# An antibody Fv against non-specific lipid-transfer protein-like 1

The target, non-specific lipid-transfer protein-like 1 from Caenorhabditis elegans: MAFKSDVIFEEIKERIATDKEMVKKVGTSFRMTIAGADGKTKVWTIDAKSDTPYVGDDSSRPVEIEINIKDSDFIAIAAGKMKPDQAFMQGKMKLKGNIAKAMKLRTILDPKMLKAKL

The starting antibody Fv: VH: QVQLQQSGPRLVRPSQTLSLTCAISGDSISNSGYAWSWIRQSPSRGLEWLGRTYAGDEPDNDYAVSVKSRITVNPDTSRNQFTLQLNSVTPEDTALYYCAREDWNYDFGSNYNKDYWGQGTLVTVSS VL: QSALTQPASVSGSPGQSITISCTGTSSDVEDLLFFNWYQQHPDKAPKVLLYEVSKRSSGVSSRFSGSKSGNTASLTISGLQAEDQADYHCSSLGDDLKWVFGGGTKLTVL

A model of the two together, with the target as the first chain:
Amino acid sequence: MAFKSDVIFEEIKERIATDKEMVKKVGTSFRMTIAGADGKTKVWTIDAKSDTPYVGDDSSRPVEIEINIKDSDFIAIAAGKMKPDQAFMQGKMKLKGNIAKAMKLRTILDPKMLKAKL
Amino acid sequence: QVQLQQSGPRLVRPSQTLSLTCAISGDSISNSGYAWSWIRQSPSRGLEWLGRTYAGDEPDNDYAVSVKSRITVNPDTSRNQFTLQLNSVTPEDTALYYCAREDWNYDFGSNYNKDYWGQGTLVTVSS
Amino acid sequence: QSALTQPASVSGSPGQSITISCTGTSSDVEDLLFFNWYQQHPDKAPKVLLYEVSKRSSGVSSRFSGSKSGNTASLTISGLQAEDQADYHCSSLGDDLKWVFGGGTKLTVL
């Protein structure tokens, strides 16, 4: 079962590799655990904090923020149907770490940049 | 035991800057996951949250819209303290001012919130 | 900034239960989930009783309970005691991560 969020993470990977201002603005690191409709999960690491920005499946990298979210809710954020802070306040995005740093997801999951990839 | 100790002048003239200091003991201002805030209380407006600092380069400070043009909250990590500066004060800024720690740490839907407030400083703005 | 509306005062007799309401009046926030309740005795700083609607802060008696329906949070104090006479404040976190407070409720124990 493919995750619909995969195309979004590939776009984030390209943006982090090419947009140094976005990396600087984000300035933190995430482990994203995406839950599929069938109960299976997929884990992505987004590192915009270290000197070597990274997006991929290397779970050995330390992160500041851990996020659990359903694939469908992640897509709703990328499509602009739901804000990351709203998803957190409604219990749809579960996190470990500092929520103020976690809201840097707004910069990463900007619907203006991601909606076309859906 | 975490304690927040406030200091600063209790009388400020209109148009001047109100400055208060909050010294932290039993915790570090640099502890990730906390934010450090100022709240004030007056009979006419009750409790008002004014703003916070995260004591780092990111995230930027947050300020209440009502005071955003006049307020600065400055961390001083070397002295383990933070300050409030409120510019261009009027008698409407007369209030009891509190500093506080905000707990922003979450653990997958849990947050242990130990609320620590300073003792309060009554600041009067008058000529 | 949106206001939270609380009754100015409530009263009760020892042993009874009372409820204090806190209602968001702004249309800008669809569901307010992060309601806190504070108790404030005279000449003291406020002390958090409940956070995240219904979670009791450390050392707070189970006589204090919280609930929420829509944009209205409720604080219930059962088995009212003389020491419960105080001011009670609610607060909520907006989706911009800024706190707002209600006007406060004075509880009198008769």
């Amino acid at each position: 079962m493919a995750f619909k969020s995969d195309v979004i993470f590939e776009e984030i990977k390209e943006r982090i590799a090419t947009d140094k201002e976005m990396v600087k603005k984000v300035g933190t690191s995430f482990r994203m655990t995406i839950a599929g409709a069938d109960g299976k999960t997929k884990v992505w690491t987004i590192d915009a904090k270290s000197d070597t920005p990274y997006v991929g499946d290397d779970s050995s990298r330390p992160v500041e923020i851990e996020i659990n979210i359903k694939d469908s809710d992640f897509i709703a954020i990328a499509a602009g149907k739901m804000k990351p802070d709203q998803a957190f306040m409604q219990g749809k995005m579960k996190l470990k770490g500092n929520i103020a740093k976690a809201m840097k997801l707004r910069t990463i999951l900007d619907p203006k940049m991601l909606k076309a990839k859906l | 035991q975490v304690q927040l100790q406030q200091s600063g002048p209790r009388l400020v003239r209109p148009s001047q800057t109100l400055s208060l200091t909050c010294a932290i003991s039993g915790d570090s201002i640099s502890n990730s996951g906390y934010a450090w805030s100022w709240i004030r209380q007056s009979p006419s407006r009750g409790l008002e949250w004014l703003g916070r600092t995260y004591a780092g380069d990111e995230p930027d400070n947050d300020y209440a819209v009502s005071v955003k043009s006049r307020i600065t909250v400055n961390p001083d990590t070397s002295r383990n303290q933070f300050t409030l500066q409120l510019n261009s004060v009027t008698p409407e800024d007369t209030a009891l001012y509190y500093c506080a720690r905000e707990d922003w740490n979450y653990d997958f839907g849990s947050n242990y919130n130990k609320d620590y407030w300073g003792q309060g400083t009554l600041v009067t703005v008058s000529s | 900034q949106s206001a939270l509306t609380q009754p100015a005062s409530v009263s009760g007799s020892p042993g009874q239960s009372i409820t204090i309401s806190c209602t968001g009046t702004s249309s800008d926030v669809e569901d307010l989930l992060f309601f806190n309740w504070y108790q404030q005795h005279p000449d003291k700083a406020p002390k958090v009783l409940l956070y995240e609607v219904s979670k009791r802060s450390s050392g707070v008696s189970s006589r204090f309970s919280g609930s929420k329906s829509g944009n209205t949070a409720s604080l219930t104090i059962s088995g009212l005691q003389a020491e419960d006479q105080a001011d009670y404040h609610c607060s909520s976190l907006g989706d911009d991560l800024k706190w707002v407070f209600g006007g406060g409720t004075k509880l009198t124990v008769l």

Antibody residues carry HC (heavy chain) or LC (light chain), and unprefixed residues belong to the target. Numbering runs sequentially along each chain and follows no antibody scheme. All structures and effects on binding here are a prediction model's estimates, not measurements.

## The site

The site combines a strand, Lys94 to Asn98, with neighbouring helices. CDR-H3 runs along it, forming backbone hydrogen bonds from HC Trp104 to Ile99, HC Tyr106 to Gly97 and HC Phe108 to Leu95. HC Tyr54 and HC Pro59 rest on Ala100. LC Leu33 and LC Phe34 together cover helical Phe88, Met89 and Gln90, while LC Asp95 forms a salt bridge with Lys83.

## The heavy-chain loops around Lys96 and Asn98

Trial 1. What does HC Gly33→Gln / HC Glu58→Trp / HC Asp107→Tyr, one mutation in each heavy-chain CDR, do to the starting design?

Result: Predicted affinity falls steeply. Originally HC Gly33 grazes Asn98, HC Glu58 has no stable partner and HC Asp107 lies against Lys96. The mutant cannot be placed reliably, so its contacts are unknown, and this trial cannot apportion the loss.

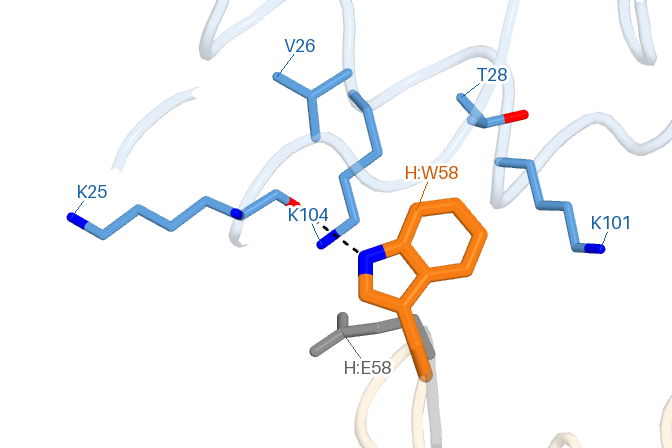
HC Glu58→Trp near Lys25, Val26, Thr28, Lys101 and Lys104, with the old side chain gray, the new one orange and target residues blue. Throughout, dashed lines are the polar contacts of just the one model drawn; a bond that most other predictions lack is treated as absent in the text.

Trial 2. How does HC Asp107→Tyr fare alone?

Result: The design is predicted to bind worse, and its pose is uncertain. Aspartate places a small, negative side chain against Lys96. Bulky, neutral tyrosine probably suits that positive neighbour less well.

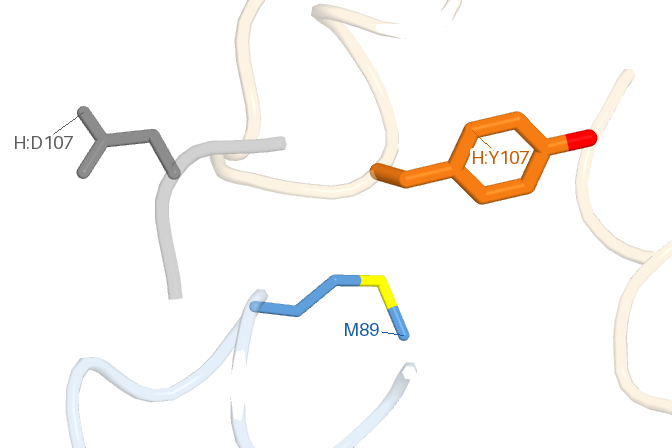
HC Asp107→Tyr and Met89, with the old binder overlaid on the new pose.

Trial 3. What follows from HC Gly33→Thr in CDR-H1?

Result: Predicted affinity holds about level, so the starting design stays. The pose shifts, giving hydrogen bonds through backbone atoms from HC Thr33 and HC Tyr34 to Asn98 and from HC Ser32 to Lys101. HC Tyr54 moves from Ala100 to Lys101, while LC Leu33 loses Gln90 and LC Phe34 loses Met89. The new bonds may simply offset the lost packing.

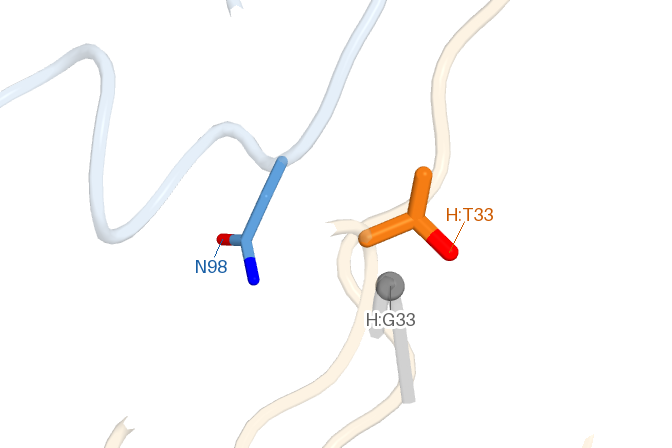
HC Gly33→Thr beside Asn98.

## CDR-H3 and the light chain, across strand and helix

Trial 4. What is the effect of HC Phe108→Gly / LC Asp95→Ser, in CDR-H3 and CDR-L3?

Result: Predicted affinity decreases greatly, and no dependable pose emerges. Glycine removes a ring that lay across Glu66, Asn68, Lys94, Leu95 and Lys96, and may loosen the backbone paired with Leu95. Serine removes the charge that met Lys83. Either loss could matter.

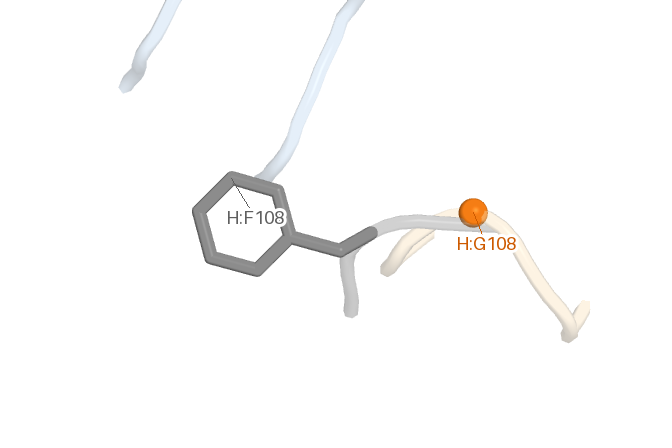
HC Phe108→Gly, with the old binder overlaid on the new pose and no target residue near enough to draw.

Trial 5. How does HC Gly33→His / LC Phe34→Trp, in the first CDR of each chain, compare with the start?

Result: It is predicted to bind far worse. LC Phe34 sits against hydrophobic Phe88 and Met89, where a larger indole may not fit, and histidine adds bulk near Asn98. Without a trustworthy model of the mutant complex, neither explanation can be checked.

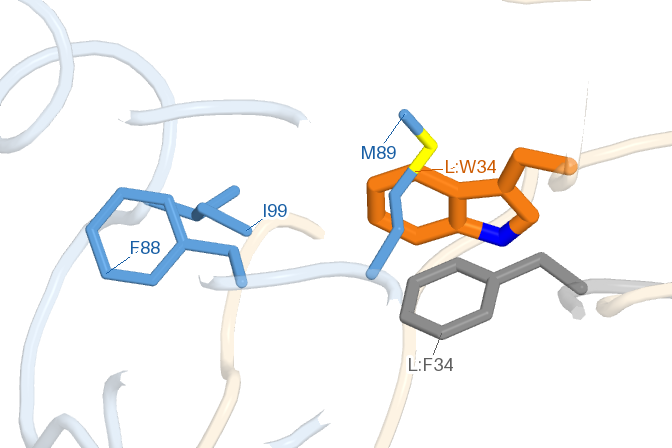
LC Phe34→Trp with Phe88, Met89 and Ile99.

Trial 6. What happens with HC Phe108→Met / LC Leu33→Tyr / LC Phe34→Trp?

Result: Predicted affinity falls sharply, leaving the pose unresolved. A flexible chain replaces the flat ring on the strand, and both CDR-L1 residues over Phe88, Met89 and Gln90 grow. All three remain largely hydrophobic, which suggests that shape matters here too.

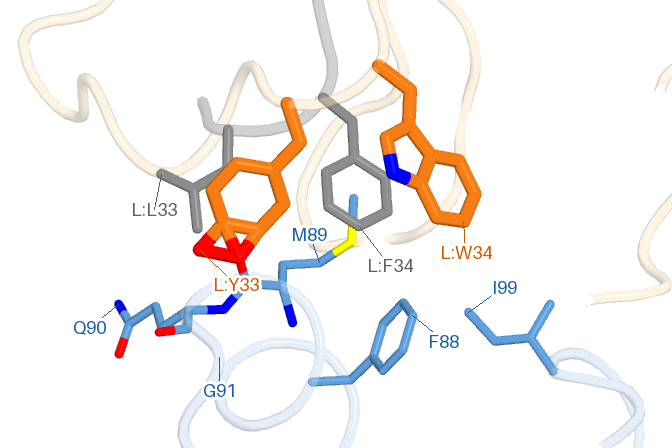
LC Leu33→Tyr / LC Phe34→Trp with Phe88, Met89, Gln90, Gly91 and Ile99.

Trial 7. Where does HC Gly33→Tyr / HC Asp107→Tyr take the design?

Result: It is predicted to bind much worse, with no reliable placement. The drop exceeds that of HC Asp107→Tyr alone, so a ring near Asn98 seems to add a cost, at least once the aspartate against Lys96 is gone.

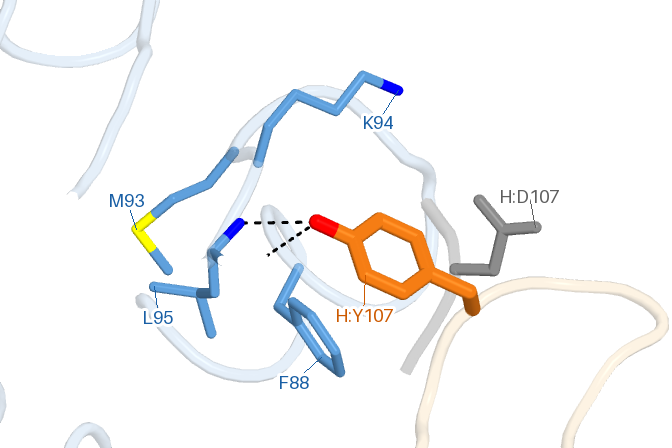
HC Asp107→Tyr with Phe88, Met93, Lys94 and Leu95, the old binder overlaid on the new pose.

Trial 8. What about HC Trp104→Tyr / HC Asp107→Tyr, both in CDR-H3?

Result: Predicted affinity decreases markedly, again by more than with HC Asp107→Tyr alone. The original residues lie against Ile99 and Lys96, respectively. Changing both may unsettle the loop's pairing with the strand, though the new pose is too uncertain to show this.

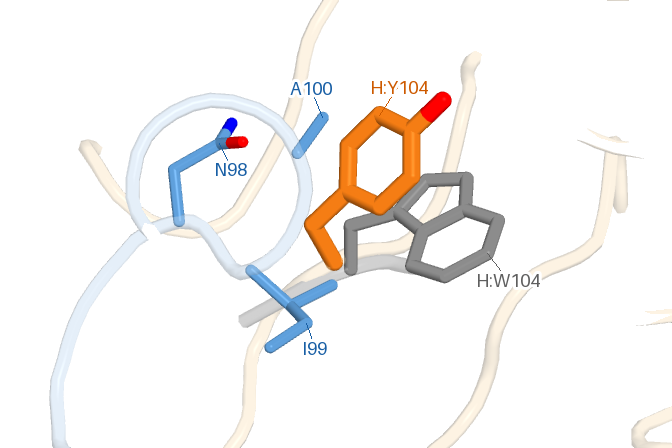
HC Trp104→Tyr with Asn98, Ile99 and Ala100.

Trial 9. How does the design respond to HC Phe108→Glu / LC Phe34→Trp / LC Asp95→Asn?

Result: Predicted affinity falls a long way, and the new contacts cannot be assigned. In the old pose, glutamate would bring negative charge near Glu66, tryptophan might crowd Phe88 and Met89, and asparagine could not form the Lys83 salt bridge. Their effects cannot be separated.

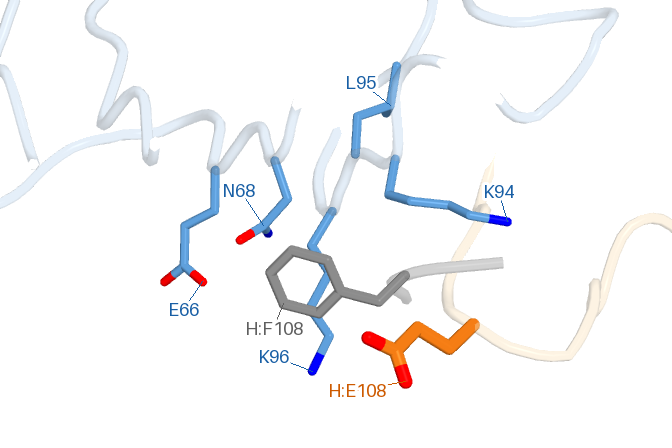
HC Phe108→Glu with Glu66, Asn68, Lys94, Leu95 and Lys96.

Trial 10. What comes of HC Trp104→Glu / LC Asp95→Glu?

Result: Predicted affinity is about unchanged, and neither mutation is kept. HC Glu104 retains both the backbone bond and the packing with Ile99, so the indole appears dispensable. LC Glu95 keeps a backbone hydrogen bond to Arg106 but loses Lys83, which pairs with LC Glu30 in a shifted pose. HC Asp60 gains a salt bridge to Lys49, HC Tyr54 trades Ala100 for Lys101, and LC Leu33 leaves Gln90.

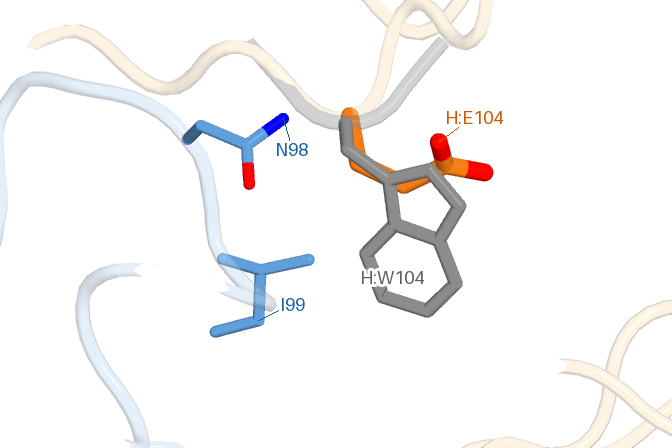
HC Trp104→Glu beside Asn98 and Ile99.

Trial 11. What does HC Trp104→Ser / HC Phe108→Gly / LC Leu33→Asn do?

Result: The design is predicted to bind far worse and finds no convincing pose. The mutations strip hydrophobic surface that covered Ile99, the strand around Leu95, and Met89 and Gln90. That combined loss is a plausible cause.

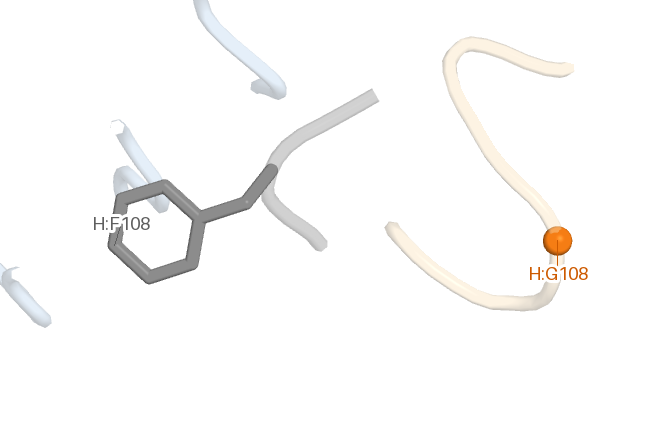
HC Phe108→Gly, with the old binder overlaid on the new pose and no target residue within drawing range.

## The strand's flank and the helices facing CDR-L3

Trial 12. How does HC Asn105→Tyr in CDR-H3 fare?

Result: Predicted affinity rises, making this the best design so far. Asparagine only brushes Gly97, whereas tyrosine lies against Lys96 and Gly97. Because glycine has no side chain, it probably leaves room for a flat ring to settle on the strand. HC Ser32 also gains a backbone hydrogen bond to Asn98.

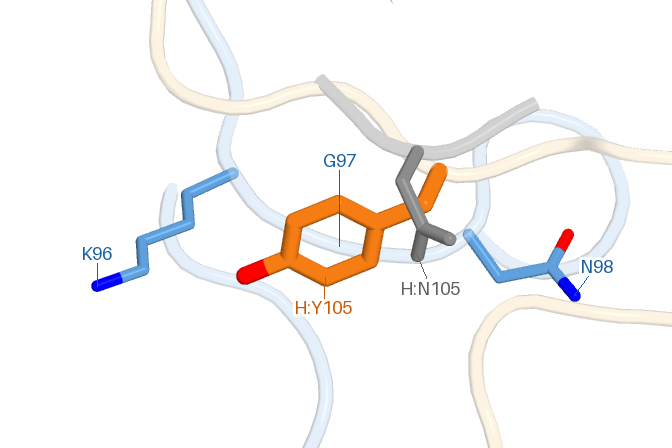
HC Asn105→Tyr with Lys96, Gly97 and Asn98.

Trial 13. With HC Tyr105 in place, what follows from HC Gly33→Tyr / LC Asp96→Trp?

Result: Predicted affinity increases, and both mutations are carried forward. LC Asp96 has no lasting contact, but tryptophan reaches Lys83, Asp85, Met103 and Arg106, with a backbone hydrogen bond to Asp85. An indole suits methionine and the long stems of lysine and arginine. LC Leu97 gains Met89 and Ile99 as LC Leu33 loses Met89. HC Tyr33 still only skims Asn98, so tryptophan is the likelier contributor, though it is not tested alone.

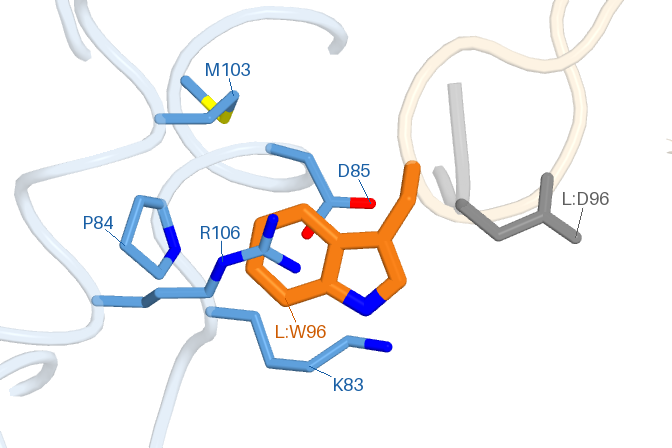
LC Asp96→Trp with Lys83, Pro84, Asp85, Met103 and Arg106, the old binder overlaid on the new pose.

Trial 14. What is the effect of HC Ser32→Asp in CDR-H1?

Result: Predicted affinity hardly moves, so serine stays. Aspartate keeps the backbone bond to Asn98 and adds a salt bridge with Lys101, but it also approaches Glu64. Attraction and repulsion may roughly cancel.

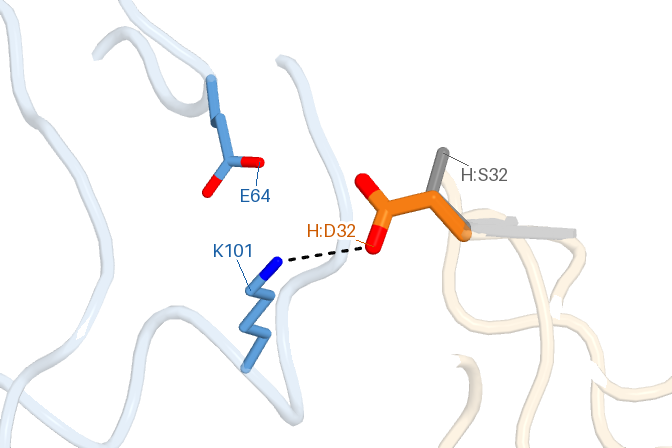
HC Ser32→Asp with Glu64 and Lys101.

Trial 15. How does HC Phe108→Leu / LC Leu97→Val compare with the best design so far?

Result: It is predicted to bind much worse, and its placement is unreliable. Leucine lacks the broad face that HC Phe108 lays on the strand, and valine may fall short of Phe88, Met89 and Ile99, which LC Leu97 reaches. Either reduction could weaken packing.

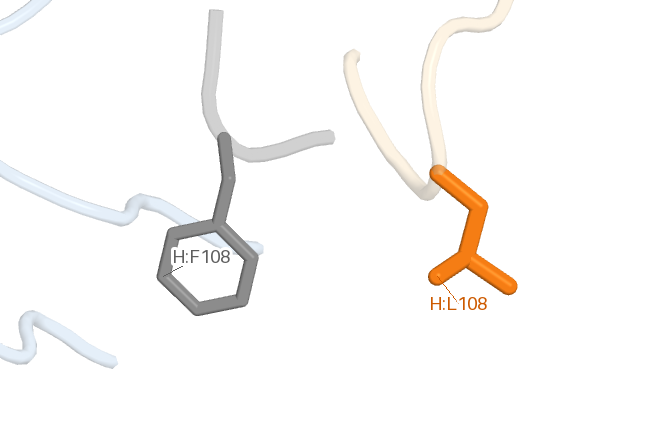
HC Phe108→Leu, with the old binder overlaid on the new pose and no target residue close enough to show.

Trial 16. What happens with HC Tyr33→Ala / HC Asp115→Val / LC Leu97→Phe?

Result: The design is predicted to bind better, and all three mutations are kept. LC Phe97 holds Phe88, Met89 and Ile99 and extends to Asp85 and Met103, apparently filling this mostly hydrophobic patch more completely. HC Glu58 gains a salt bridge to Lys104, HC Trp104 meets Ala100 and HC Tyr106 meets Leu95, while HC Tyr54 leaves Ala100 and LC Trp96 leaves Lys83. Neither HC Ala33 nor HC Val115, in CDR-H3, touches the target consistently, but they could contribute indirectly.

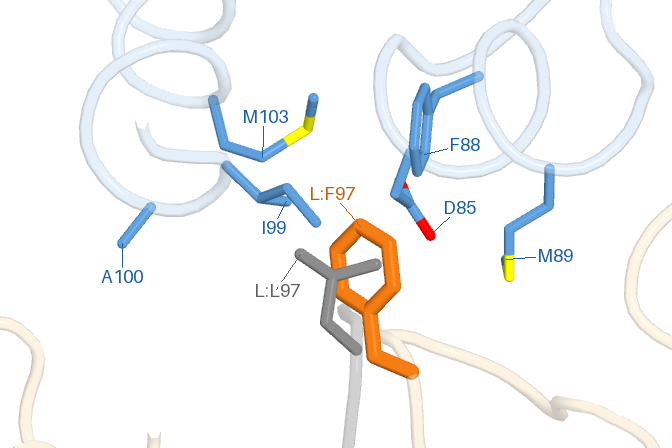
LC Leu97→Phe with Asp85, Phe88, Met89, Ile99, Ala100 and Met103.

Trial 17. What comes of HC Phe108→Tyr / LC Phe97→Leu?

Result: Predicted affinity falls steeply, and the pair is discarded. HC Tyr108 keeps its hold on Lys94 through Lys96 but exchanges packing for hydrogen bonds at Glu66 and Asn68. LC Leu97 loses Asp85 and Phe88. HC Glu58 switches from Lys104 to Lys49, nearing the like charge of Glu64, while HC Pro59 loses Ala100 and LC Asp31 loses Gln90. The new hydrogen bonds, which must compete with water, seemingly fail to repay these losses, though neither mutation is isolated.

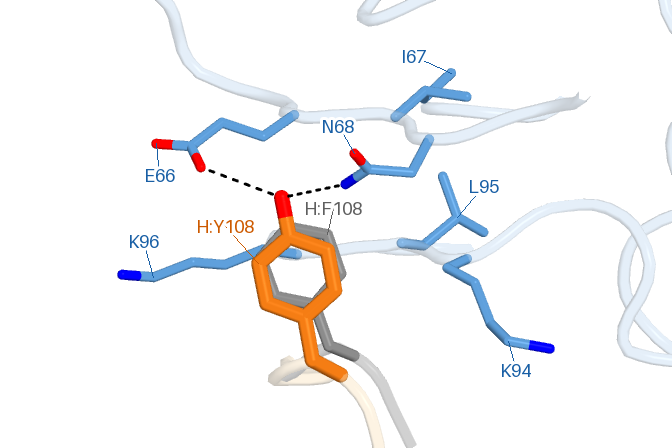
HC Phe108→Tyr with Glu66, Ile67, Asn68, Lys94, Leu95 and Lys96.

## The whole interface

The overall best design comes from trial 16 and is predicted, with a confidently modelled interface, to bind far better than the start. It carries HC Gly33→Ala / HC Asn105→Tyr / HC Asp115→Val / LC Asp96→Trp / LC Leu97→Phe.

Its sequence: VH: QVQLQQSGPRLVRPSQTLSLTCAISGDSISNSAYAWSWIRQSPSRGLEWLGRTYAGDEPDNDYAVSVKSRITVNPDTSRNQFTLQLNSVTPEDTALYYCAREDWYYDFGSNYNKVYWGQGTLVTVSS VL: QSALTQPASVSGSPGQSITISCTGTSSDVEDLLFFNWYQQHPDKAPKVLLYEVSKRSSGVSSRFSGSKSGNTASLTISGLQAEDQADYHCSSLGDWFKWVFGGGTKLTVL

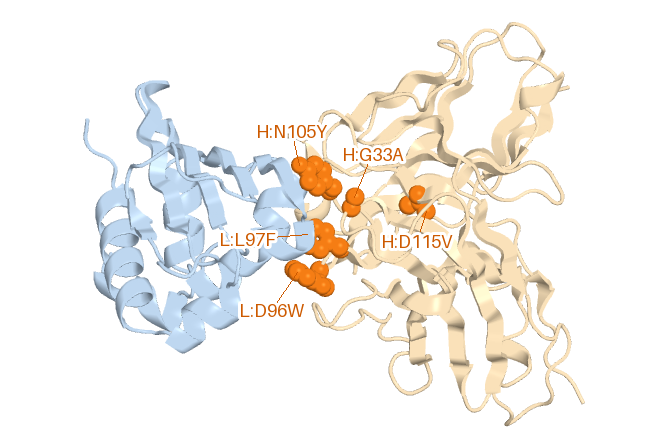
The final complex, with the target pale blue, the binder pale orange and side chains that differ from the start as orange spheres.

Along the strand, the predictions favor a CDR-H3 that pairs its backbone with Leu95, Gly97 and Ile99 and covers the surface with rings: HC Tyr105, HC Tyr106 and HC Phe108. They prefer small, acidic HC Asp107 to tyrosine beside Lys96, while HC position 104 appears more tolerant. On the helices, they favor large aromatic side chains, with LC Trp96 against Met103 and Arg106, and LC Phe97 joining LC Phe34 on Phe88 and Met89.

The predictions discourage replacing HC Phe108, enlarging LC Phe34 to tryptophan or neutralizing LC Asp95, although these changes are tested only alongside other mutations. Extra polar contacts at the rim bring little predicted benefit when they cost packing or approach a like charge. Overall, the predictions favor preserving the strand pairing and adding aromatic surface beside it.